The target was a DUF3168 domain-containing protein from Gemella, possibly a single domain of it: MNNILTTVYEALTDLGIPVAYFNFDKTEEIQAPFIIFRNTKKIVSADSDIYCYKHEFNIELYYHGGDDELAENFRETLYGIKKVVNYEQTPLEGVVLLRATFDLLEEKGETNEQ

The starting design was a 70-residue minibinder: NSSERRSMKYFFEFMDEMEEKYGMEIDEIDEEIVEREIRAFVEEKGADFDQFMKYYRFYKEAMERERRRQ

Co-folded model of the target and the binder:
């Protein structure tokens, strides 16, 4: 029953820090740590005419560079969703950006639609 | 913020419903139709119209940007 966006969002909120889809309403007033996530979705056709959706996620953790426990919890949370996640860490002034990217497939056939 | 959290979950549900109803990605549905559907959905669920329009516009922008990179 749960859609993929809801599943990802709820997992992220379990970290206990603010989470926003795309942007916070007043992002310049939000202090680290916080998470912003974005997605795209595309239809992928296979040779067997199976339709599936490919959900591409970009999840950004902004945190203070000494908080290794939060960064590890973030990785563990995402490992619970997808075993293979690409991580890229970018130091910024006063904070660190830990960006996670991964794909999730959703099988959705016309005859199998619920 | 708990209102915002509930609005996010409702918006994700709304996106699924639109794709099911129209058989296409929400960014491919005519904007005038999506706006009308948002108004009906938020009225039914007690959600925030302006917040839904913001999420919808951000998602459209993201999809447009992705298509340009392809």
């Amino acid at each position: 029953m749960n859609n993929i966006l809801t599943t990802v969002y709820e997992a992220l909120t379990d970290l206990g820090i603010p989470v926003a889809y795309f942007n916070f309403d007043k992002t310049e007033e939000i202090q680290a740590p916080f998470i912003i996530f974005r997605n795209t979705k595309k239809i992928v056709s296979a040779d067997s005419d199976i339709y599936c959706y490919k959900h591409e996620f970009n999840i950004e953790l902004y945190y203070h560079g000494g908080d290794d426990e939060l960064a590890e919890n973030f990785r563990e949370t995402l490992y619970g969703i997808k075993k293979v996640v690409n991580y890229e860490q970018t130091p910024l002034e006063g904070v660190v950006l830990l960006r996670a990217t991964f794909d999730l497939l959703e099988e959705k056939g016309e005859t199998n639609e619920q | 913020n708990s209102s915002e959290r509930r609005s996010m979950k409702y918006f994700f549900e709304f996106m699924d419903e639109m794709e099911e109803k129209y058989g296409m990605e929400i960014d491919e549905i005519d904007e005038e139709i999506v706006e009308r559907e948002i108004r009906a959905f938020v009225e039914e669920k007690g959600a925030d119209f302006d917040q839904f329009m913001k999420y919808y516009r951000f998602y459209k922008e993201a999809m447009e940007r992705e298509r340009r990179r392809q």

The site spanned a target helix carrying Leu5, Thr6, Tyr9 and Glu10, an aromatic group of Tyr21, Phe22 and Phe37, and a polar stretch of strand from Asn39 to Lys41. The binder's first helix lay against target Tyr9 and Tyr21, its third helix ran past Phe22 toward Thr40, and one of its loops reached Lys41. Every structure and effect described here came from a prediction model, and no binding was measured.

The first mutant, F12Y, altered a first-helix phenylalanine that sat among target Leu5, Tyr9, Tyr21 and Phe37. It was a poorer predicted binder than the parent sequence, meaning the best design so far, and could not be placed reliably on the target. The added hydroxyl probably suited this largely nonpolar pocket badly.

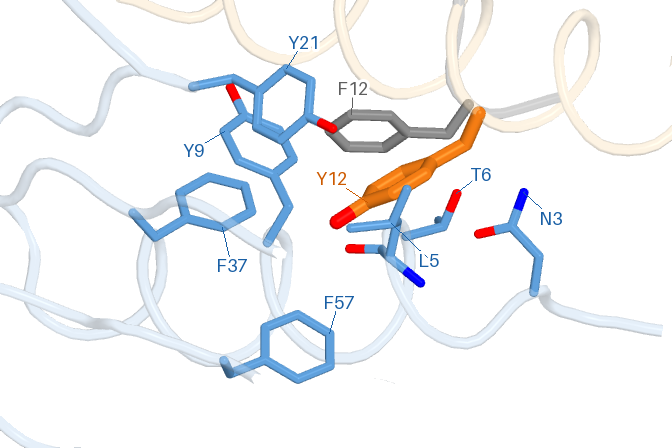
F12Y is shown among target Leu5, Tyr9, Tyr21 and Phe37, with the old side chain gray, the new one orange and target residues blue. The close-ups each come from a single predicted structure, whose polar contacts are dashed; the text follows the consensus of the predictions, so the two can differ.

D16E lengthened a first-helix aspartate that only grazed target Asn3. Predicted affinity held about level, and the swap was not kept. The glutamate hydrogen-bonded to target Asn3 and leaned on Met1, but contacts with a presumably mobile chain end may have been worth little.

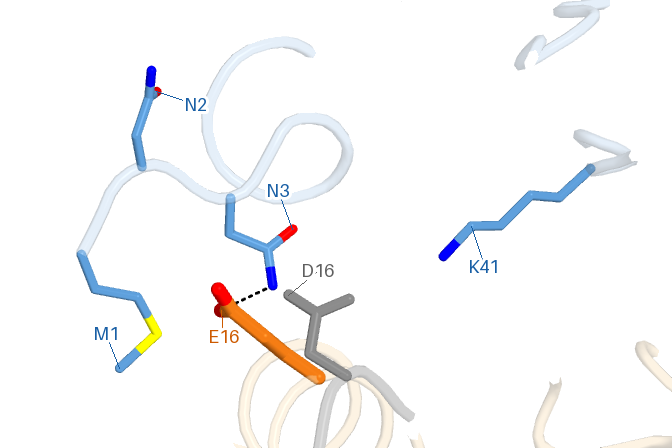
D16E is shown beside target Met1, Asn2 and Asn3.

On the third helix, Y55R replaced a tyrosine resting against target Tyr21. Predicted affinity fell. No dependable binding geometry emerged, perhaps because a flexible, charged side chain could not reproduce the packing of two rings.

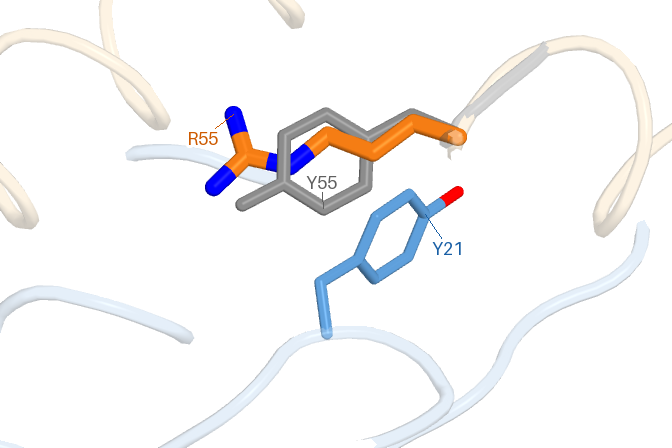
Y55R is shown with target Tyr21.

E25D shortened the binder's loop glutamate, which lay against target Lys41. This mutant was a far better predicted binder and became the parent sequence. The aspartate kept that contact and added a salt bridge to the lysine, suggesting that the shorter side chain positioned its charge better. Elsewhere, binder Met15 met target Leu5 and binder Glu19 met target Tyr53, while binder Glu66 left target Thr40.

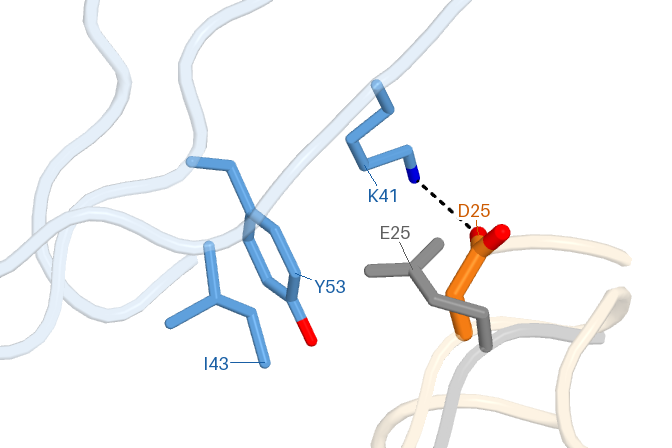
E25D is shown near target Lys41, Ile43 and Tyr53.

F58V removed a third-helix ring that touched target Phe22 and Asn23. Predicted affinity fell sharply. The binder was modelled in a different placement, with the valine against target Ser45, Ala46 and Tyr51, so the ring had probably helped hold the helix at Phe22.

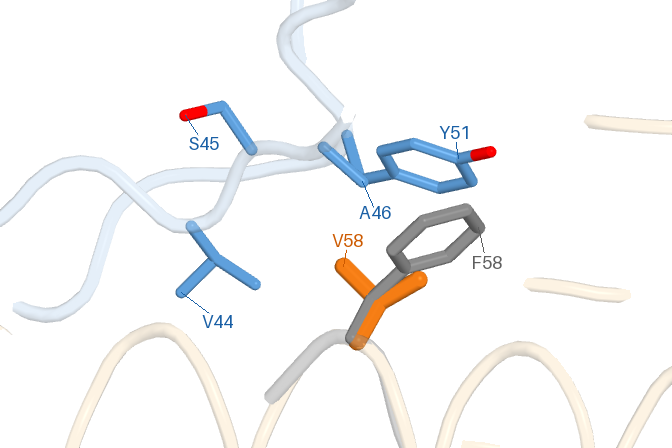
F58V is shown with target Ser45, Ala46 and Tyr51.

Near the start of the first helix, E4I replaced a glutamate lying close to the like charge of target Asp25. The result was a much poorer predicted binder. The isoleucine only brushed target Glu28, binder Asp16 lost a hydrogen bond to target Asn3, and binder Tyr59 parted from target Asn39. The local contacts did not explain why removing an apparent repulsion cost so much.

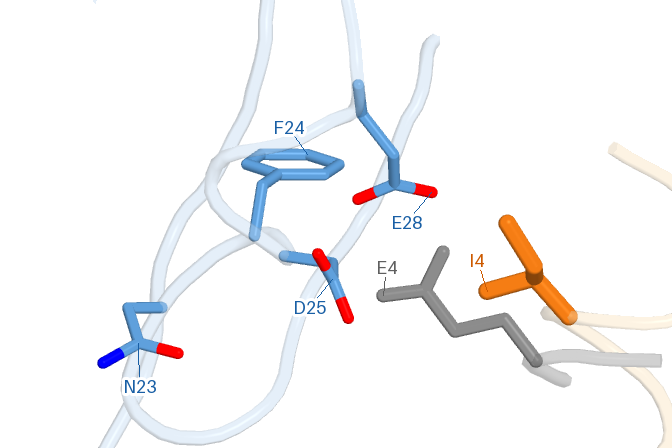
E4I is shown near target Asp25 and Glu28.

Y59K put lysine in place of the third-helix tyrosine that spanned target Phe22 and Asn39. A steep fall in predicted affinity followed. The lysine kept only the Phe22 contact and the binder shifted, its first helix gaining target Thr6 and Thr13 contacts while losing others at Leu5 and Ala20. A slender chain apparently could not fill the ring's space.

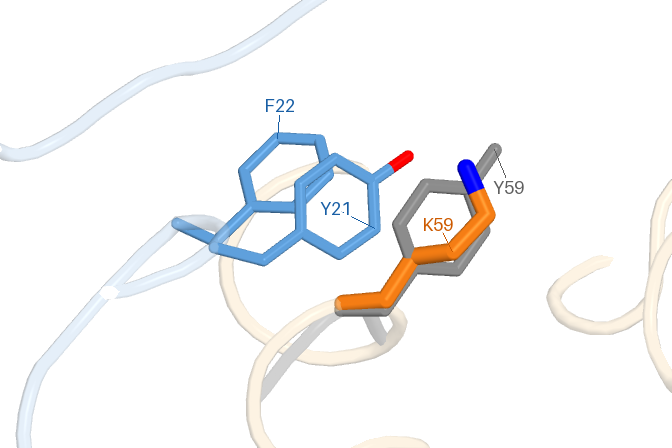
Y59K is shown beside target Tyr21 and Phe22.

Y59M tried an uncharged side chain at the same spot between target Phe22 and Asn39. It made a far poorer predicted binder, whose position on the target was uncertain. Hydrophobic character alone seemed insufficient here.

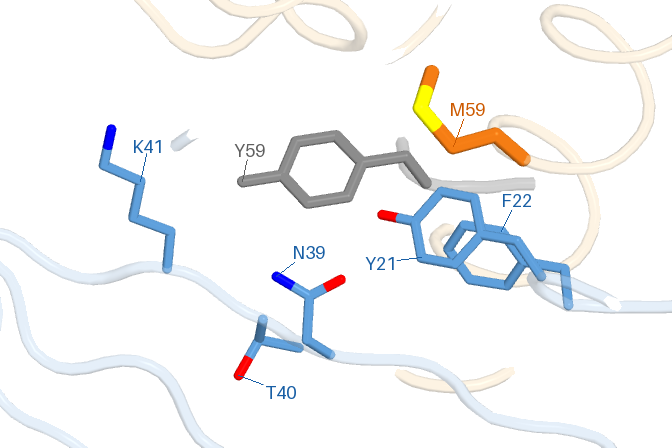
Y59M is shown with target Phe22, Asn39 and their neighbors.

Y59D exchanged that tyrosine, with its contacts to target Phe22 and Asn39, for a short acid. Again predicted affinity fell a long way, and the model settled on no trustworthy arrangement. Aspartate likely left a gap and put a charge where a ring had packed.

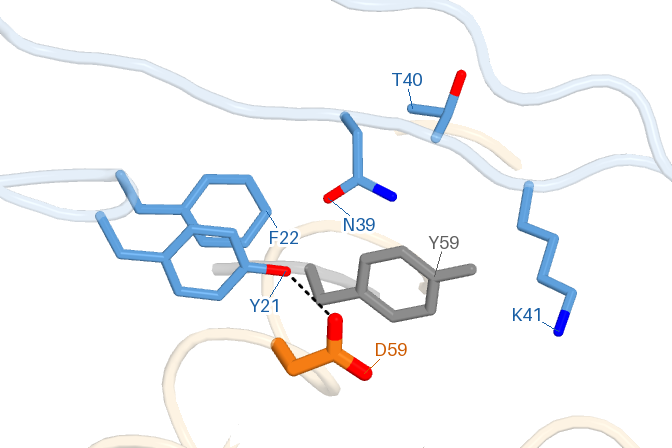
Y59D is shown facing target Tyr21, Phe22 and Asn39.

Back on the first helix, K9I replaced a lysine that lay along target Tyr9 and formed a salt bridge with Glu10. Predicted affinity rose, and the swap joined E25D in the parent sequence. The isoleucine gave up the salt bridge but nestled against both Thr6 and Tyr9 of the target. Extra packing on this helix plausibly outweighed an exposed charge pair.

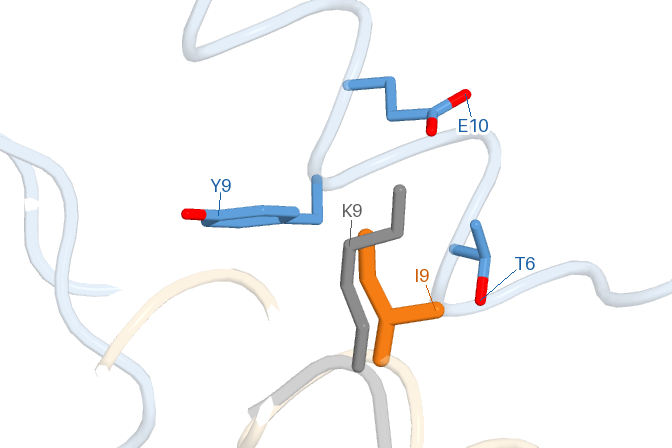
K9I is shown against target Thr6, Tyr9 and Glu10.

F11T substituted a small polar residue for a first-helix phenylalanine in contact with target Tyr21. The mutant was a much poorer predicted binder. It had no reliable placement, and threonine was probably too short to cover the target's ring.

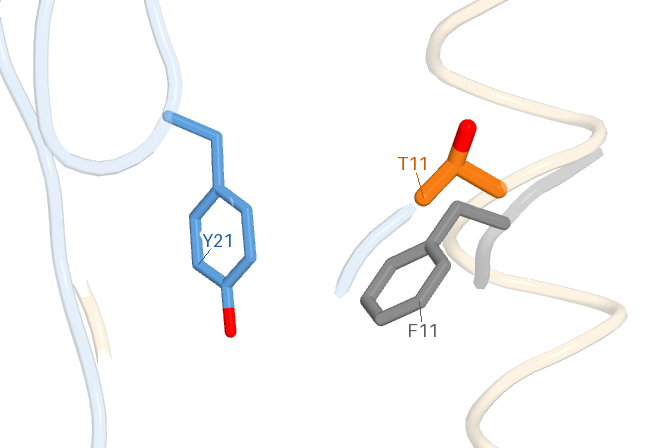
F11T is shown next to target Tyr21.

F58V was then made in the updated parent sequence, where the phenylalanine rested on target Phe22. As before, predicted affinity fell heavily. The valine scarcely reached target Asn23, and although binder Arg5 gained polar contacts with target Thr13 and Asp14, binder Met8 and Phe11 lost target Ala20 and Tyr21, respectively. Losing this ring appeared to unsettle the first helix too.

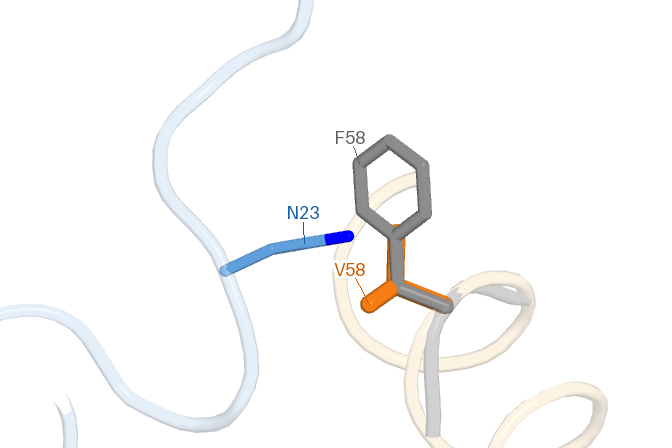
F58V is shown with target Asn23.

E13D trimmed a first-helix glutamate that made only glancing contact with target Asn3. Predicted affinity was essentially unchanged, so the parent sequence stood. The aspartate touched Asn3 just as lightly, consistent with a position on the rim of the interface.

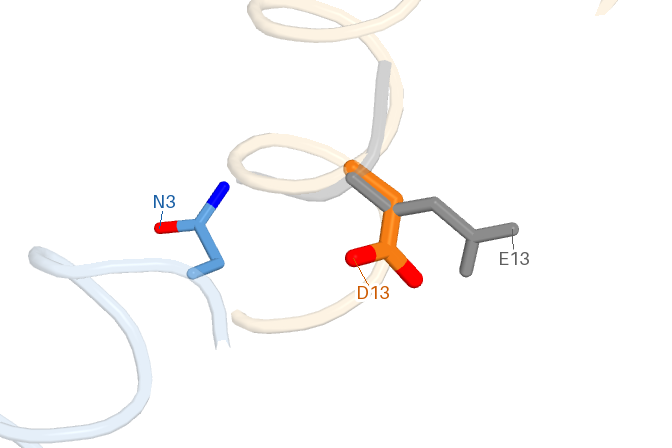
E13D is shown near target Asn3.

A62S added a hydroxyl to a third-helix alanine sitting against target Phe22. The mutant was about as good a predicted binder as the parent sequence and was not carried forward. Serine kept the contact and hydrogen-bonded to the backbone of target Asn39, which may only have repaid the cost of taking the hydroxyl out of water.

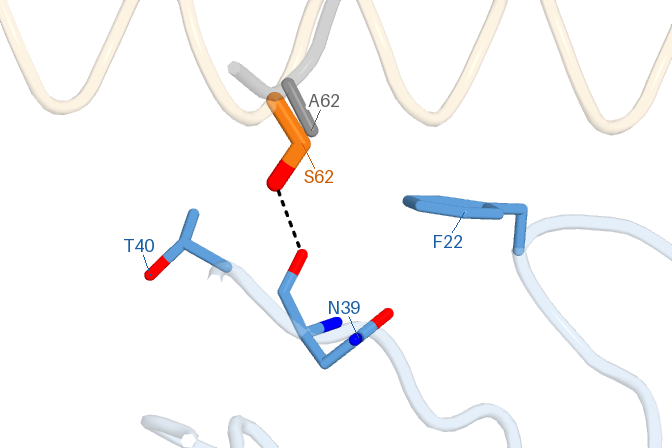
A62S is shown beside target Phe22, Asn39 and Thr40.

A62I placed a larger, branched side chain where that alanine met target Phe22. Predicted affinity fell far below that of the parent sequence. The complex could not be modelled with confidence, possibly because isoleucine crowded a close approach between the proteins.

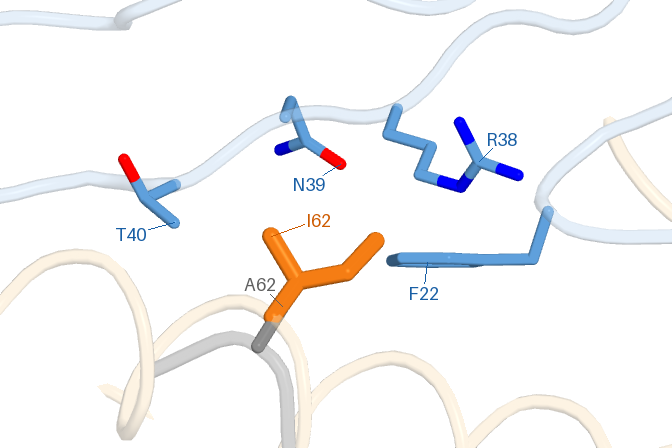
A62I is shown with target Phe22, Arg38 and Asn39.

D25S changed the binder's loop aspartate, which lay against target Lys41, formed a salt bridge with it and had a backbone hydrogen bond to target Tyr53. This gave a poorer predicted binder. Serine made no lasting contact with the target, binder Glu19 moved its packing from target Tyr53 to Lys41, and binder Phe12 lost target Tyr9. Together with E25D, this suggested that both charge and length mattered here.

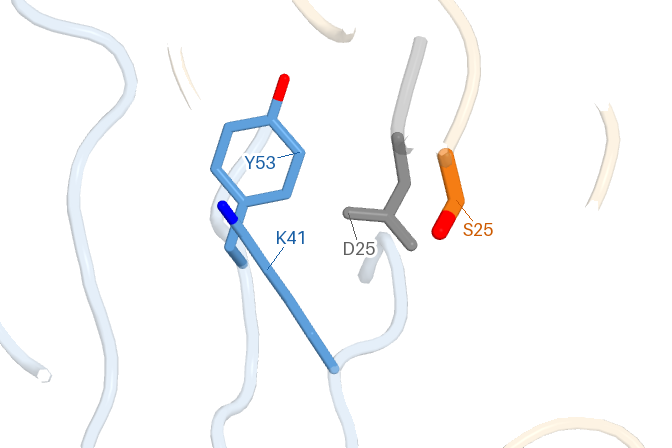
D25S is shown near target Lys41 and Tyr53.

Y59L offered leucine in place of the binder tyrosine touching target Phe22 and Asn39. The fall in predicted affinity was large. Leucine contacted target Tyr21 and Phe22, but the binder slid, drawing its Met8 and Phe11 off Tyr21. Like the other replacements here, it lacked the flat ring and hydroxyl that may have set the helix in position.

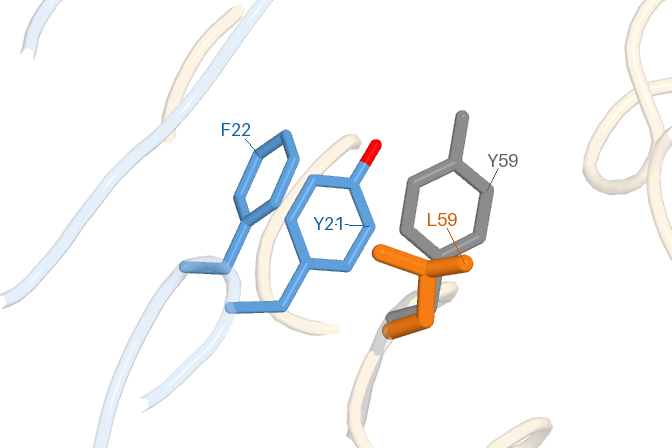
Y59L is shown against target Tyr21 and Phe22.

A62R introduced a long, positive side chain at the binder alanine facing target Phe22. It produced a far poorer predicted binder. Arginine still touched Phe22 but came near target Arg38, and the binder shifted, separating its Met63 from target Lys41. Since uncharged isoleucine had also fared badly, bulk was the likely common problem, perhaps compounded here by repulsion.

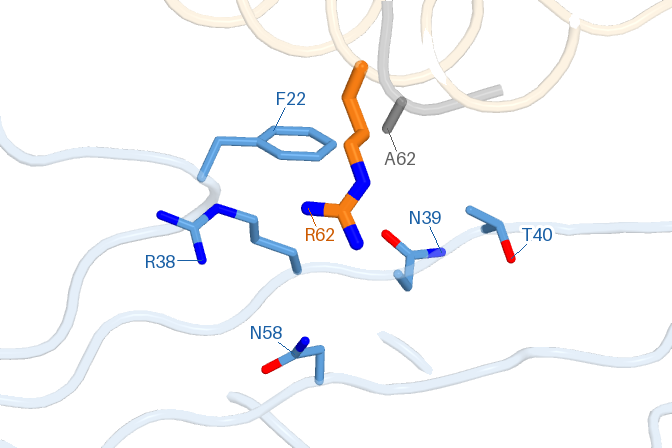
A62R is shown with target Phe22, Arg38 and Asn39.

The best design overall was E25D+K9I, a far better predicted binder than the start, with a confidently modelled interface: NSSERRSMIYFFEFMDEMEEKYGMDIDEIDEEIVEREIRAFVEEKGADFDQFMKYYRFYKEAMERERRRQ

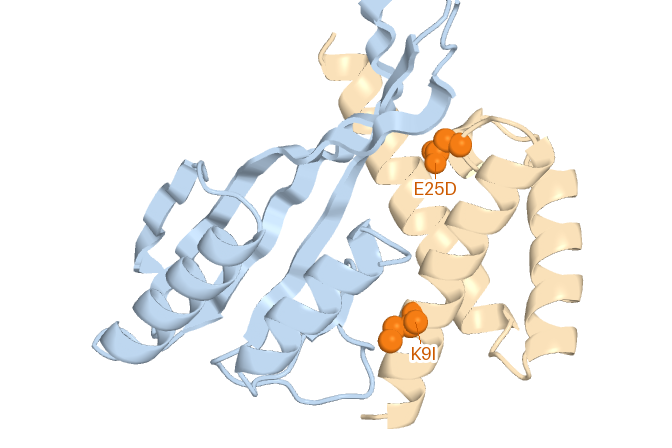
The whole final complex is shown with the target pale blue, the binder pale orange and the swapped side chains, Ile9 and Asp25, as orange spheres.

The predictions favored a binder that met this target's aromatic surface with rings of its own: Phe12 in the pocket of target Leu5, Tyr9, Tyr21 and Phe37, Phe11 and Tyr55 on target Tyr21, and Phe58 and Tyr59 on target Phe22. Around that core, they preferred nonpolar isoleucine at binder position 9, against target Thr6 and Tyr9, and a short acid at binder position 25, paired with target Lys41. Binder position 62 accepted small residues, alanine or serine, while the length of the acids at 13 and 16 mattered little. The predictions argued against replacing the core rings with nonaromatic side chains, adding a hydroxyl to binder Phe12, putting bulk at 62, removing the charge at 25, or trading binder Glu4 for isoleucine despite its acidic neighbor on the target.